# Editing a minibinder against a Jiella VapC toxin

The target is a VapC family toxin from a type II toxin-antitoxin system of Jiella.

Target sequence: MRLIGERLYLDANTIIGLLERSRPLRAAQSALMAAIAGGESFAVTSEIAVAECTTRPLREMNETLVEDYLRFVDRQLSQPPISVDRRIALAAARLRAATSMKLPDALHVACAELAGCTVFVSADQRVRLPASMRRVGFDDIGREAG

Starting binder: SYERVLLEMAQGAAAVFARAETPAEIARVRRRFFQQRDFLREAIGEKLAEDPDHPDLLEARGIVDELDAAVNGDDAAAERLRRRFGQ

All structures and binding effects described here are computed predictions, and none is a measurement.

## Step 1: K47I

On binder helix 2, K47 forms a salt bridge with target D68 while lying near the like-charged R71. K47I is a large predicted loss for binding against the starting design, our first template (the best design so far). The variant has no reliable pose. Isoleucine cannot keep the bridge, but whether that causes the loss is unclear.

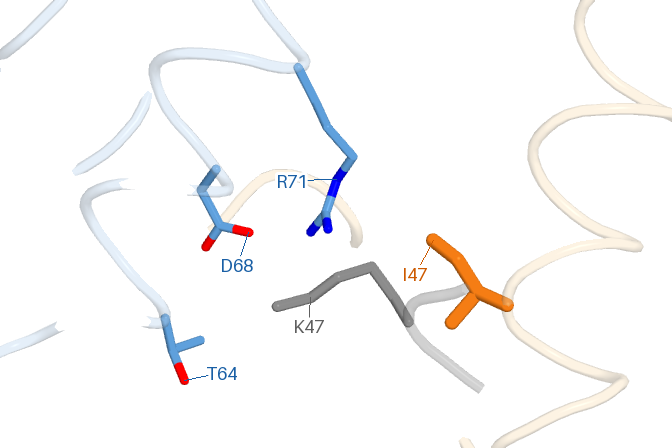
K47I beside target T64, D68 and R71, with the old side chain gray, the new one orange and target residues blue. Only one of the repeated predictions is pictured each time, with dashes for its possible hydrogen bonds; the discussion ignores those that don't recur across predictions.

## Step 2: Y2L/G12L

On binder helix 1, Y2 nestles among target D68, R71, F72 and Q76, while G12 grazes target A34. For Y2L/G12L, the predicted binding verdict is strongly unfavorable. No trustworthy pose emerges, and the effect of removing an aromatic ring cannot be separated from that of enlarging a glycine.

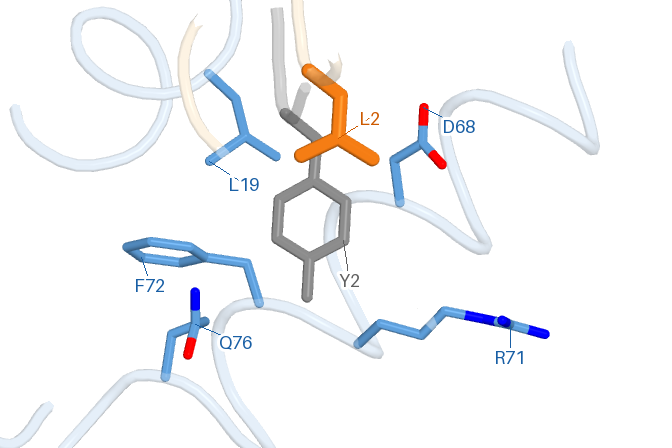
Y2L with target L19, D68, R71, F72 and Q76.

## Step 3: K47S

A small, polar serine replaces the lysine that pairs with target D68. Modelling places K47S below the template. The binder's placement is uncertain, leaving no contacts to explain why.

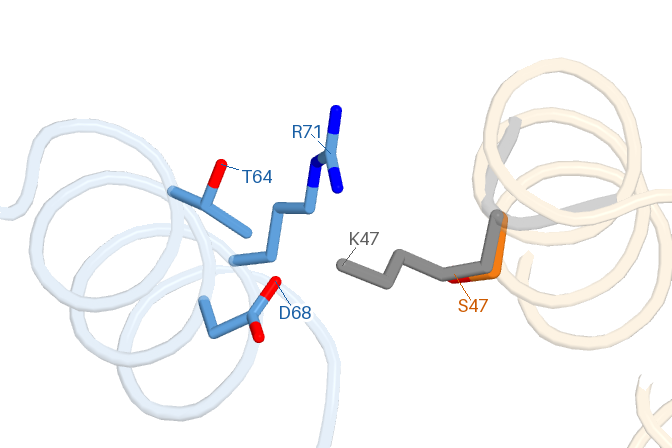
K47S laid onto the template's pose, near target T64, D68 and R71.

## Step 4: E46D

Binder E46, on helix 2, forms salt bridges with target R71 and R75. After E46D, predicted affinity roughly holds, and the template stays. The shorter acid reaches only R75, while binder V5 picks up target L18. The bridge to R71 seems dispensable, or is offset by that new contact.

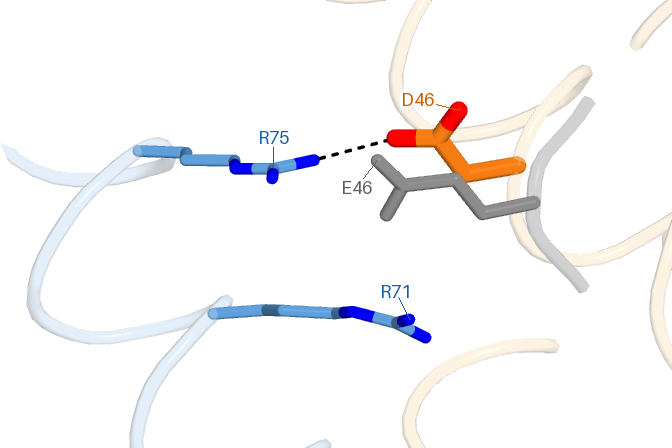
E46D with target R71 and R75.

## Step 5: S1W/E8F

At the binder's tip, S1 shares a backbone hydrogen bond with target L19. On helix 1, E8 pairs with target R21 and rests against L25. S1W/E8F is a predicted loss for binding, with no dependable pose. Removing the acid may contribute, though the bulky tryptophan could too.

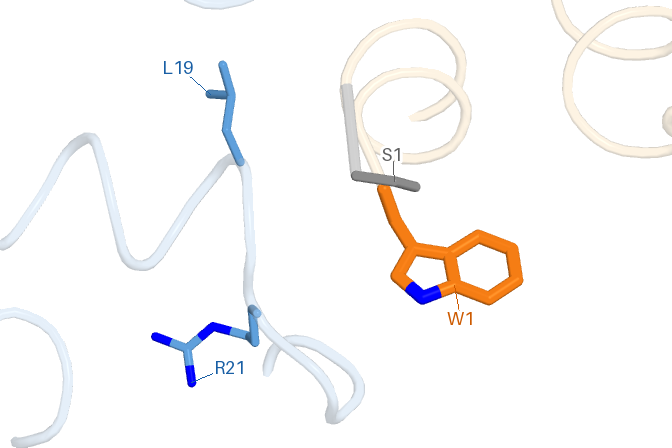
S1W with target L19 and R21.

## Step 6: A13D

Binder A13, on helix 1, only brushes target A34. Looking at A13D, the computed binding verdict is unfavorable. The pose is unresolved, but a charge may be costly beside this nonpolar spot, where it would shed water without finding a partner.

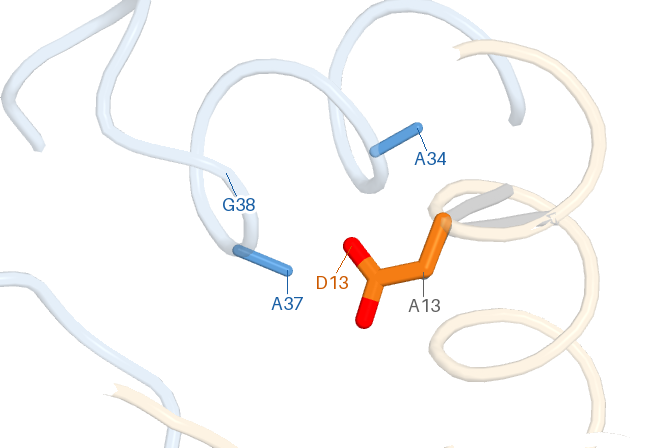
A13D laid onto the template's pose, near target A34, A37 and G38.

## Step 7: E8Q

Glutamine keeps the shape of binder E8 but drops the charge that pairs with target R21. The prediction puts E8Q below the template. Although no pose is convincing, a loss from so small a change suggests that the charge matters.

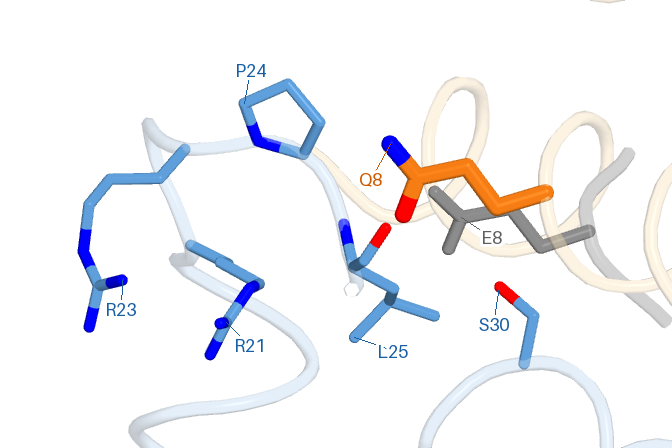
E8Q with target R21, R23, P24, L25 and S30.

## Step 8: A43N

On binder helix 2, A43 makes glancing contact with target R75 and Q76. As a result of A43N, predicted affinity decreases. The larger asparagine may crowd this spot, but the pose is too uncertain to tell.

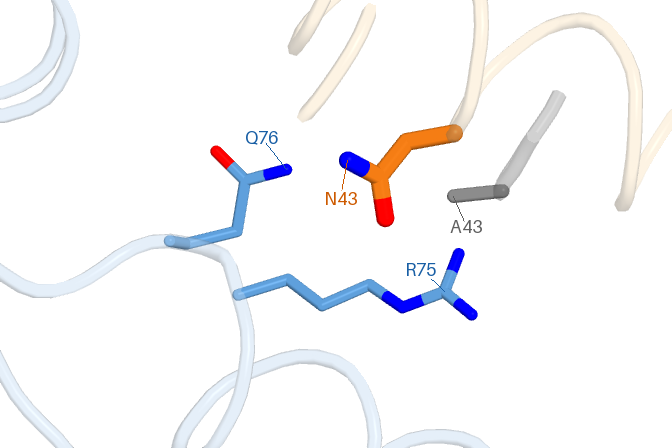
A43N with target R75 and Q76.

## Step 9: E42A

Binder E42, also on helix 2, forms a salt bridge with target R75. E42A is predicted to be about binding-neutral and is not kept. Alanine makes no lasting contact, and binder R32 leaves target G38. The bridge probably adds little, as is common for charge pairs exposed to water.

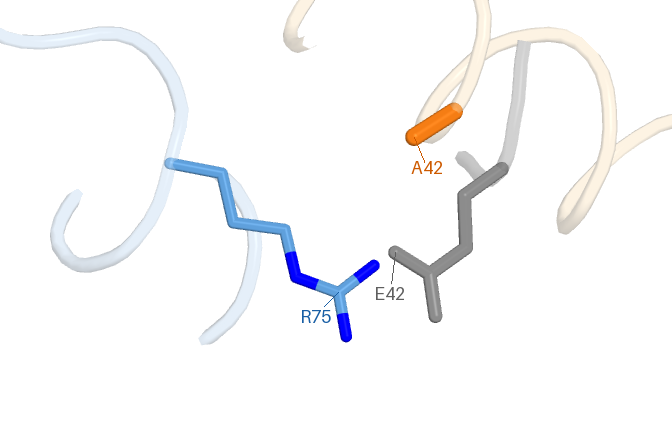
E42A with target R75.

## Step 10: V5L/A27E

Binder V5, on helix 1, sits against target L19 and F72, whereas binder A27, on helix 2, has no regular partner. For V5L/A27E, the predicted binding verdict is favorable, and both edits enter the template.

L5 now meets target L18 and F72, while E27 stays unengaged. Binder Y2 gains target L19, binder Q36 takes over from R32 against target G38, and binder M9 loses target A37 and Q76. The longer leucine plausibly fills the hydrophobic patch better, but neither edit is tested alone.

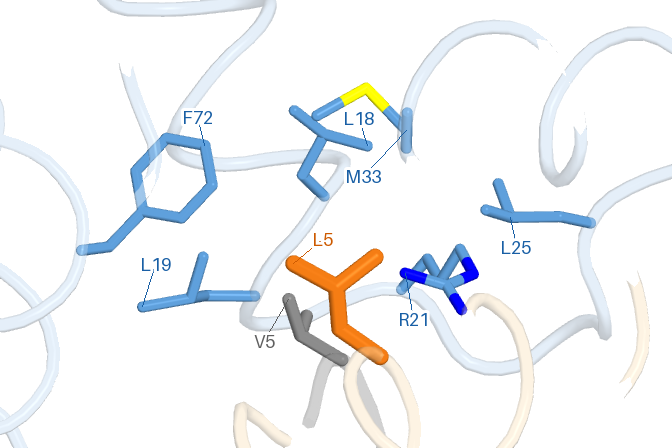
V5L with target L18, L19, R21, L25, M33 and F72.

## Step 11: D56Y

Binder D56 lies on helix 3, with no persistent target contact. Modelling places D56Y above the template, so it is carried forward.

The tyrosine does not engage the target either. Elsewhere, binder R4 hydrogen-bonds to the backbone of target S22, and binder M9 and F39 reach target A34 and Q76, respectively. Binder L5 and Q36 lose target L18 and G38. The effect may be indirect, as these contacts do not clearly explain it.

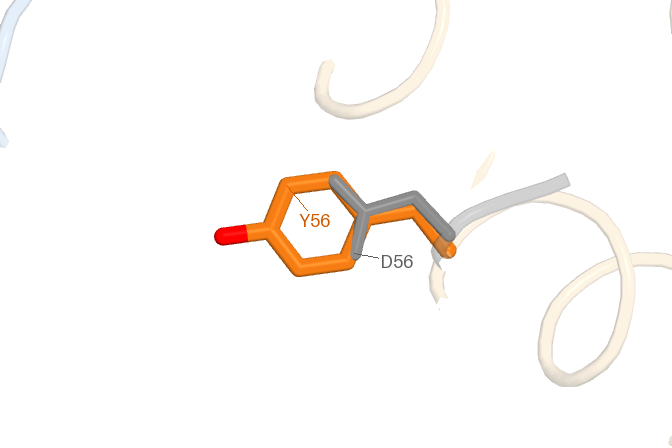
D56Y, with no target residue close enough to draw.

## Step 12: E8N

In this template, binder E8 pairs with target R21, lies against P24 and L25, and makes backbone-mediated hydrogen bonds with L25 and S30. With E8N, predicted affinity falls sharply. Asparagine merely skims L25, binder M9 loses target M33 and A34, and binder R32 loses target E40. A shorter, neutral side chain apparently cannot hold this target loop.

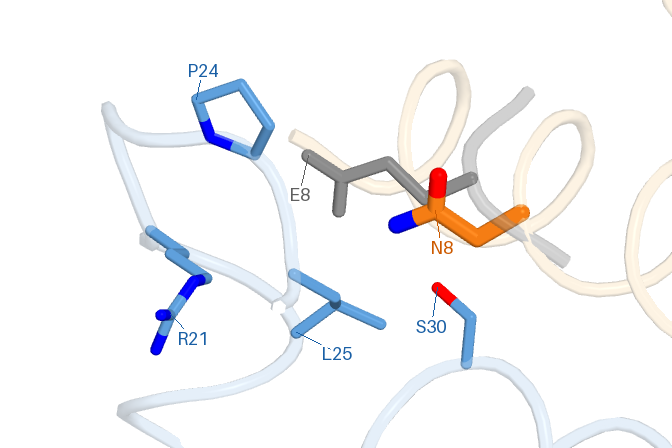
E8N with target R21, P24, L25 and S30.

## Step 13: A13M

Binder A13 now has no consistent contact with the target. A13M is a large predicted gain for binding and joins the template.

Methionine reaches target A37, and the pose shifts. Binder L5 gains target L18 and L19, and binder M9 regains A37. Binder E3 moves clear of like-charged target D68, although E8 gives up some contact with the target loop. A flexible, nonpolar side chain seems to suit this surface where aspartate did not, seating helix 1 more snugly.

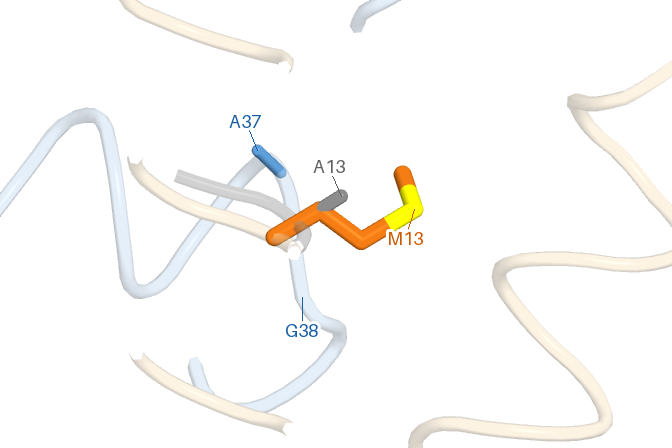
A13M near target A37 and G38, with the old binder laid onto the new pose.

## Step 14: K47A

Binder K47 still bridges to target D68, close to R71. Looking at K47A, the computed binding verdict is strongly unfavorable. Alanine has no stable contact, and the binder shifts. Despite some new contacts, its Y2, L5 and M9 lose target L19, L18 and A37, respectively, and its E3 approaches target D68 again. This rearrangement may matter more than the missing bridge.

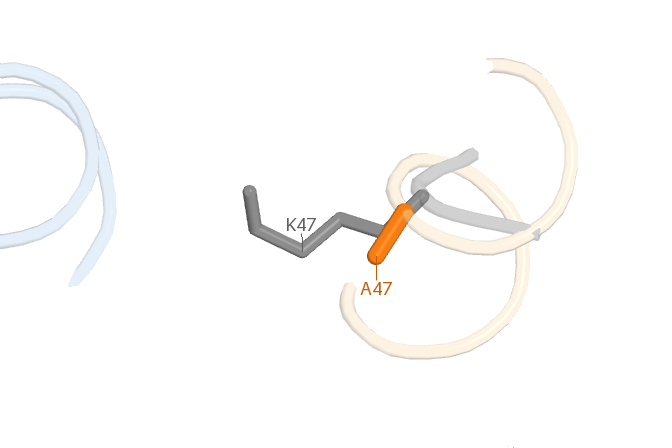
K47A with the old binder laid onto the new pose and no target residue close enough to draw.

## Step 15: Y2L/M9Q

Binder Y2 touches target L19, D68, R71 and F72 and hydrogen-bonds to Q76. Binder M9 lies among target M33, A37, F72 and Q76. The prediction puts Y2L/M9Q below the template.

L2 loses target Q76, while Q9 hydrogen-bonds to it but abandons M33 and F72. Binder R32 also loses hydrogen bonds to the target backbone. Reduced hydrophobic contact is a likely cause, though neither edit can be singled out.

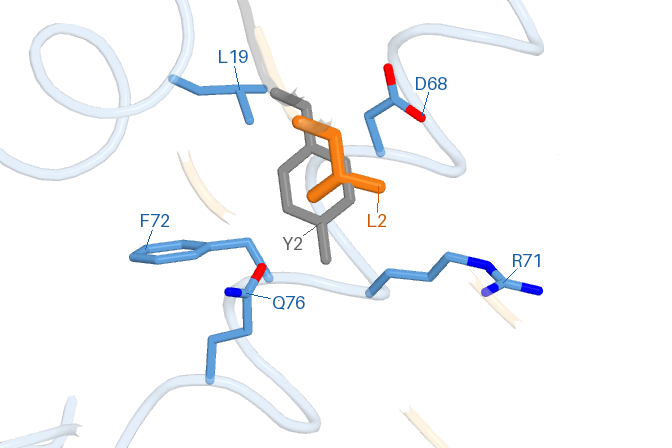
Y2L with target L19, D68, R71, F72 and Q76.

## Step 16: K47P

Proline replaces the helix 2 lysine that pairs with target D68. After K47P, predicted affinity roughly holds, and the template is unchanged. Proline makes no lasting target contact and usually strains helices. The bridge therefore seems inessential, and the contacts do not explain why proline is tolerated when isoleucine, serine and alanine are not.

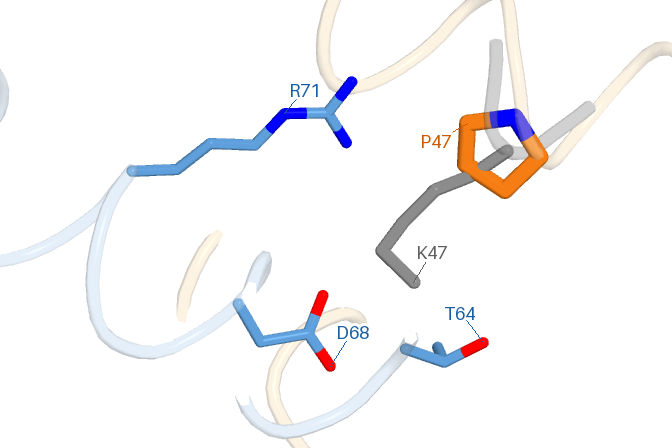
K47P with target T64, D68 and R71.

## Step 17: R32M

On helix 2, binder R32 hydrogen-bonds to the backbone of target I36, A37, Q76 and L77, and lies against G38 and G39. R32M is a large predicted loss for binding. Methionine touches target G38 and E40 without those bonds. The pose shifts, pulling binder Y2 off target F72 and binder L5 off target L18 and L19. Arginine's hydrogen-bond donors probably anchor the binder.

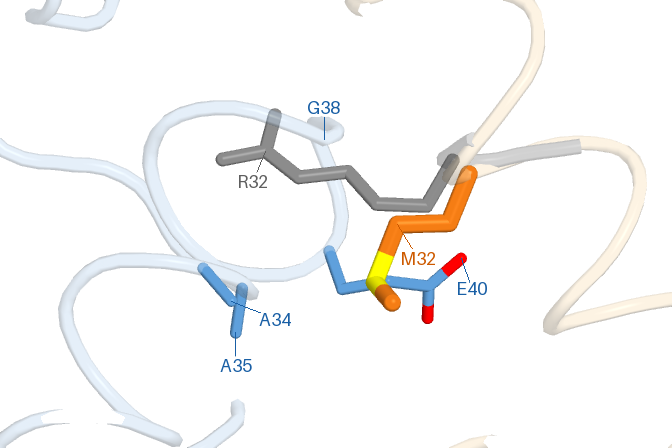
R32M near target A34, A35, G38 and E40, with the old binder laid onto the new pose.

## Step 18: E8M

Binder E8 retains its bridge to target R21 and its contact with L25. For E8M, the predicted binding verdict is unfavorable. Methionine turns to target Q29 and M33, while binder L5 and M9 lose target L18 and F72. The new contacts apparently cannot replace the charge pair.

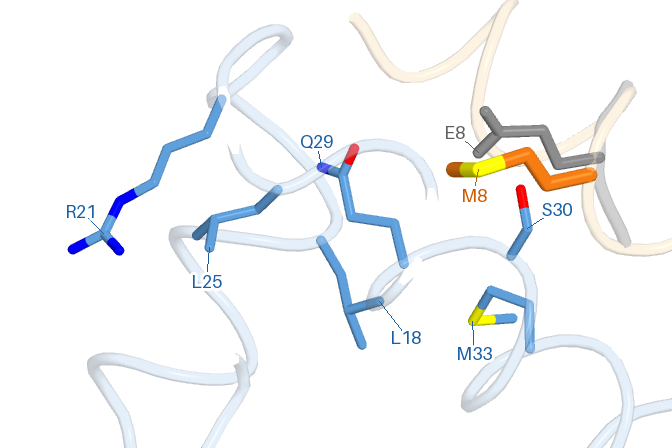
E8M with target L18, R21, L25, Q29, S30 and M33.

## Step 19: R32F

An aromatic ring replaces the arginine that bonds to the target backbone around A37 and Q76. Modelling places R32F far below the template. Phenylalanine lies against target A34, A35, G38 and E40, while binder L5 loses target L19 and binder R28 loses target G39 and E40. As with methionine, bulk seems a poor substitute for hydrogen bonds.

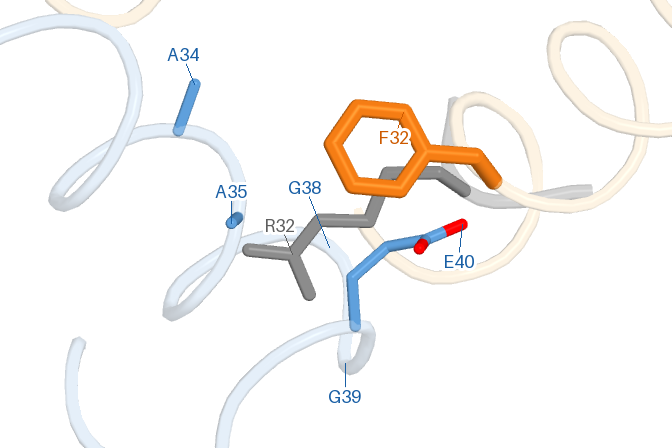
R32F near target A34, A35, G38, G39 and E40, with the old binder laid onto the new pose.

## The final design: V5L/A13M/A27E/D56Y

The best design, predicted to bind far better than the start and with a confidently modelled interface, is: SYERLLLEMAQGMAAVFARAETPAEIERVRRRFFQQRDFLREAIGEKLAEDPDHPYLLEARGIVDELDAAVNGDDAAAERLRRRFGQ

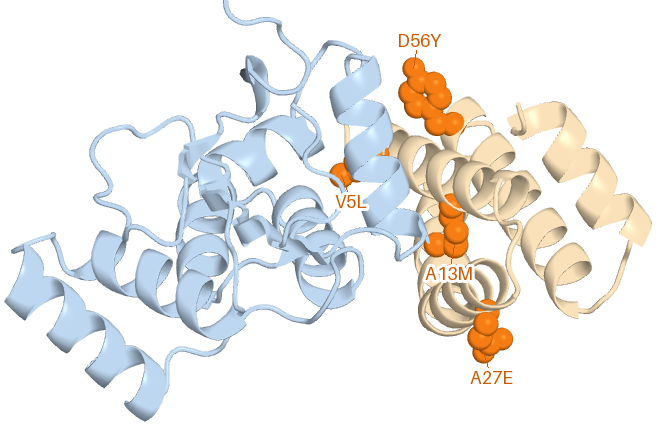
The final complex, with the target pale blue, the binder pale orange and the side chains changed by V5L/A13M/A27E/D56Y as orange spheres.

## What this target wants

The predictions favor a hydrophobic face on binder helix 1. Y2 and L5 cover the target patch around L18, L19 and F72, while binder M9 and M13 extend across target M33 and A37. Methionine at 13 has the clearest support, since positions 2, 5 and 9 change only in paired edits. Away from the interface, tyrosine at 56 is favored for unclear reasons.

They also favor two charged anchors on the binder: glutamate at 8, facing target R21, and arginine at 32, donating hydrogen bonds to the target backbone. The binder's acids at 42 and 46 look more negotiable. Lysine is a sensible choice at 47, although proline comes out about level.

The changes to avoid, by these predictions, are a neutral residue at binder position 8, a nonpolar one at 32, aspartate at 13, asparagine at 43, and isoleucine, serine or alanine at 47.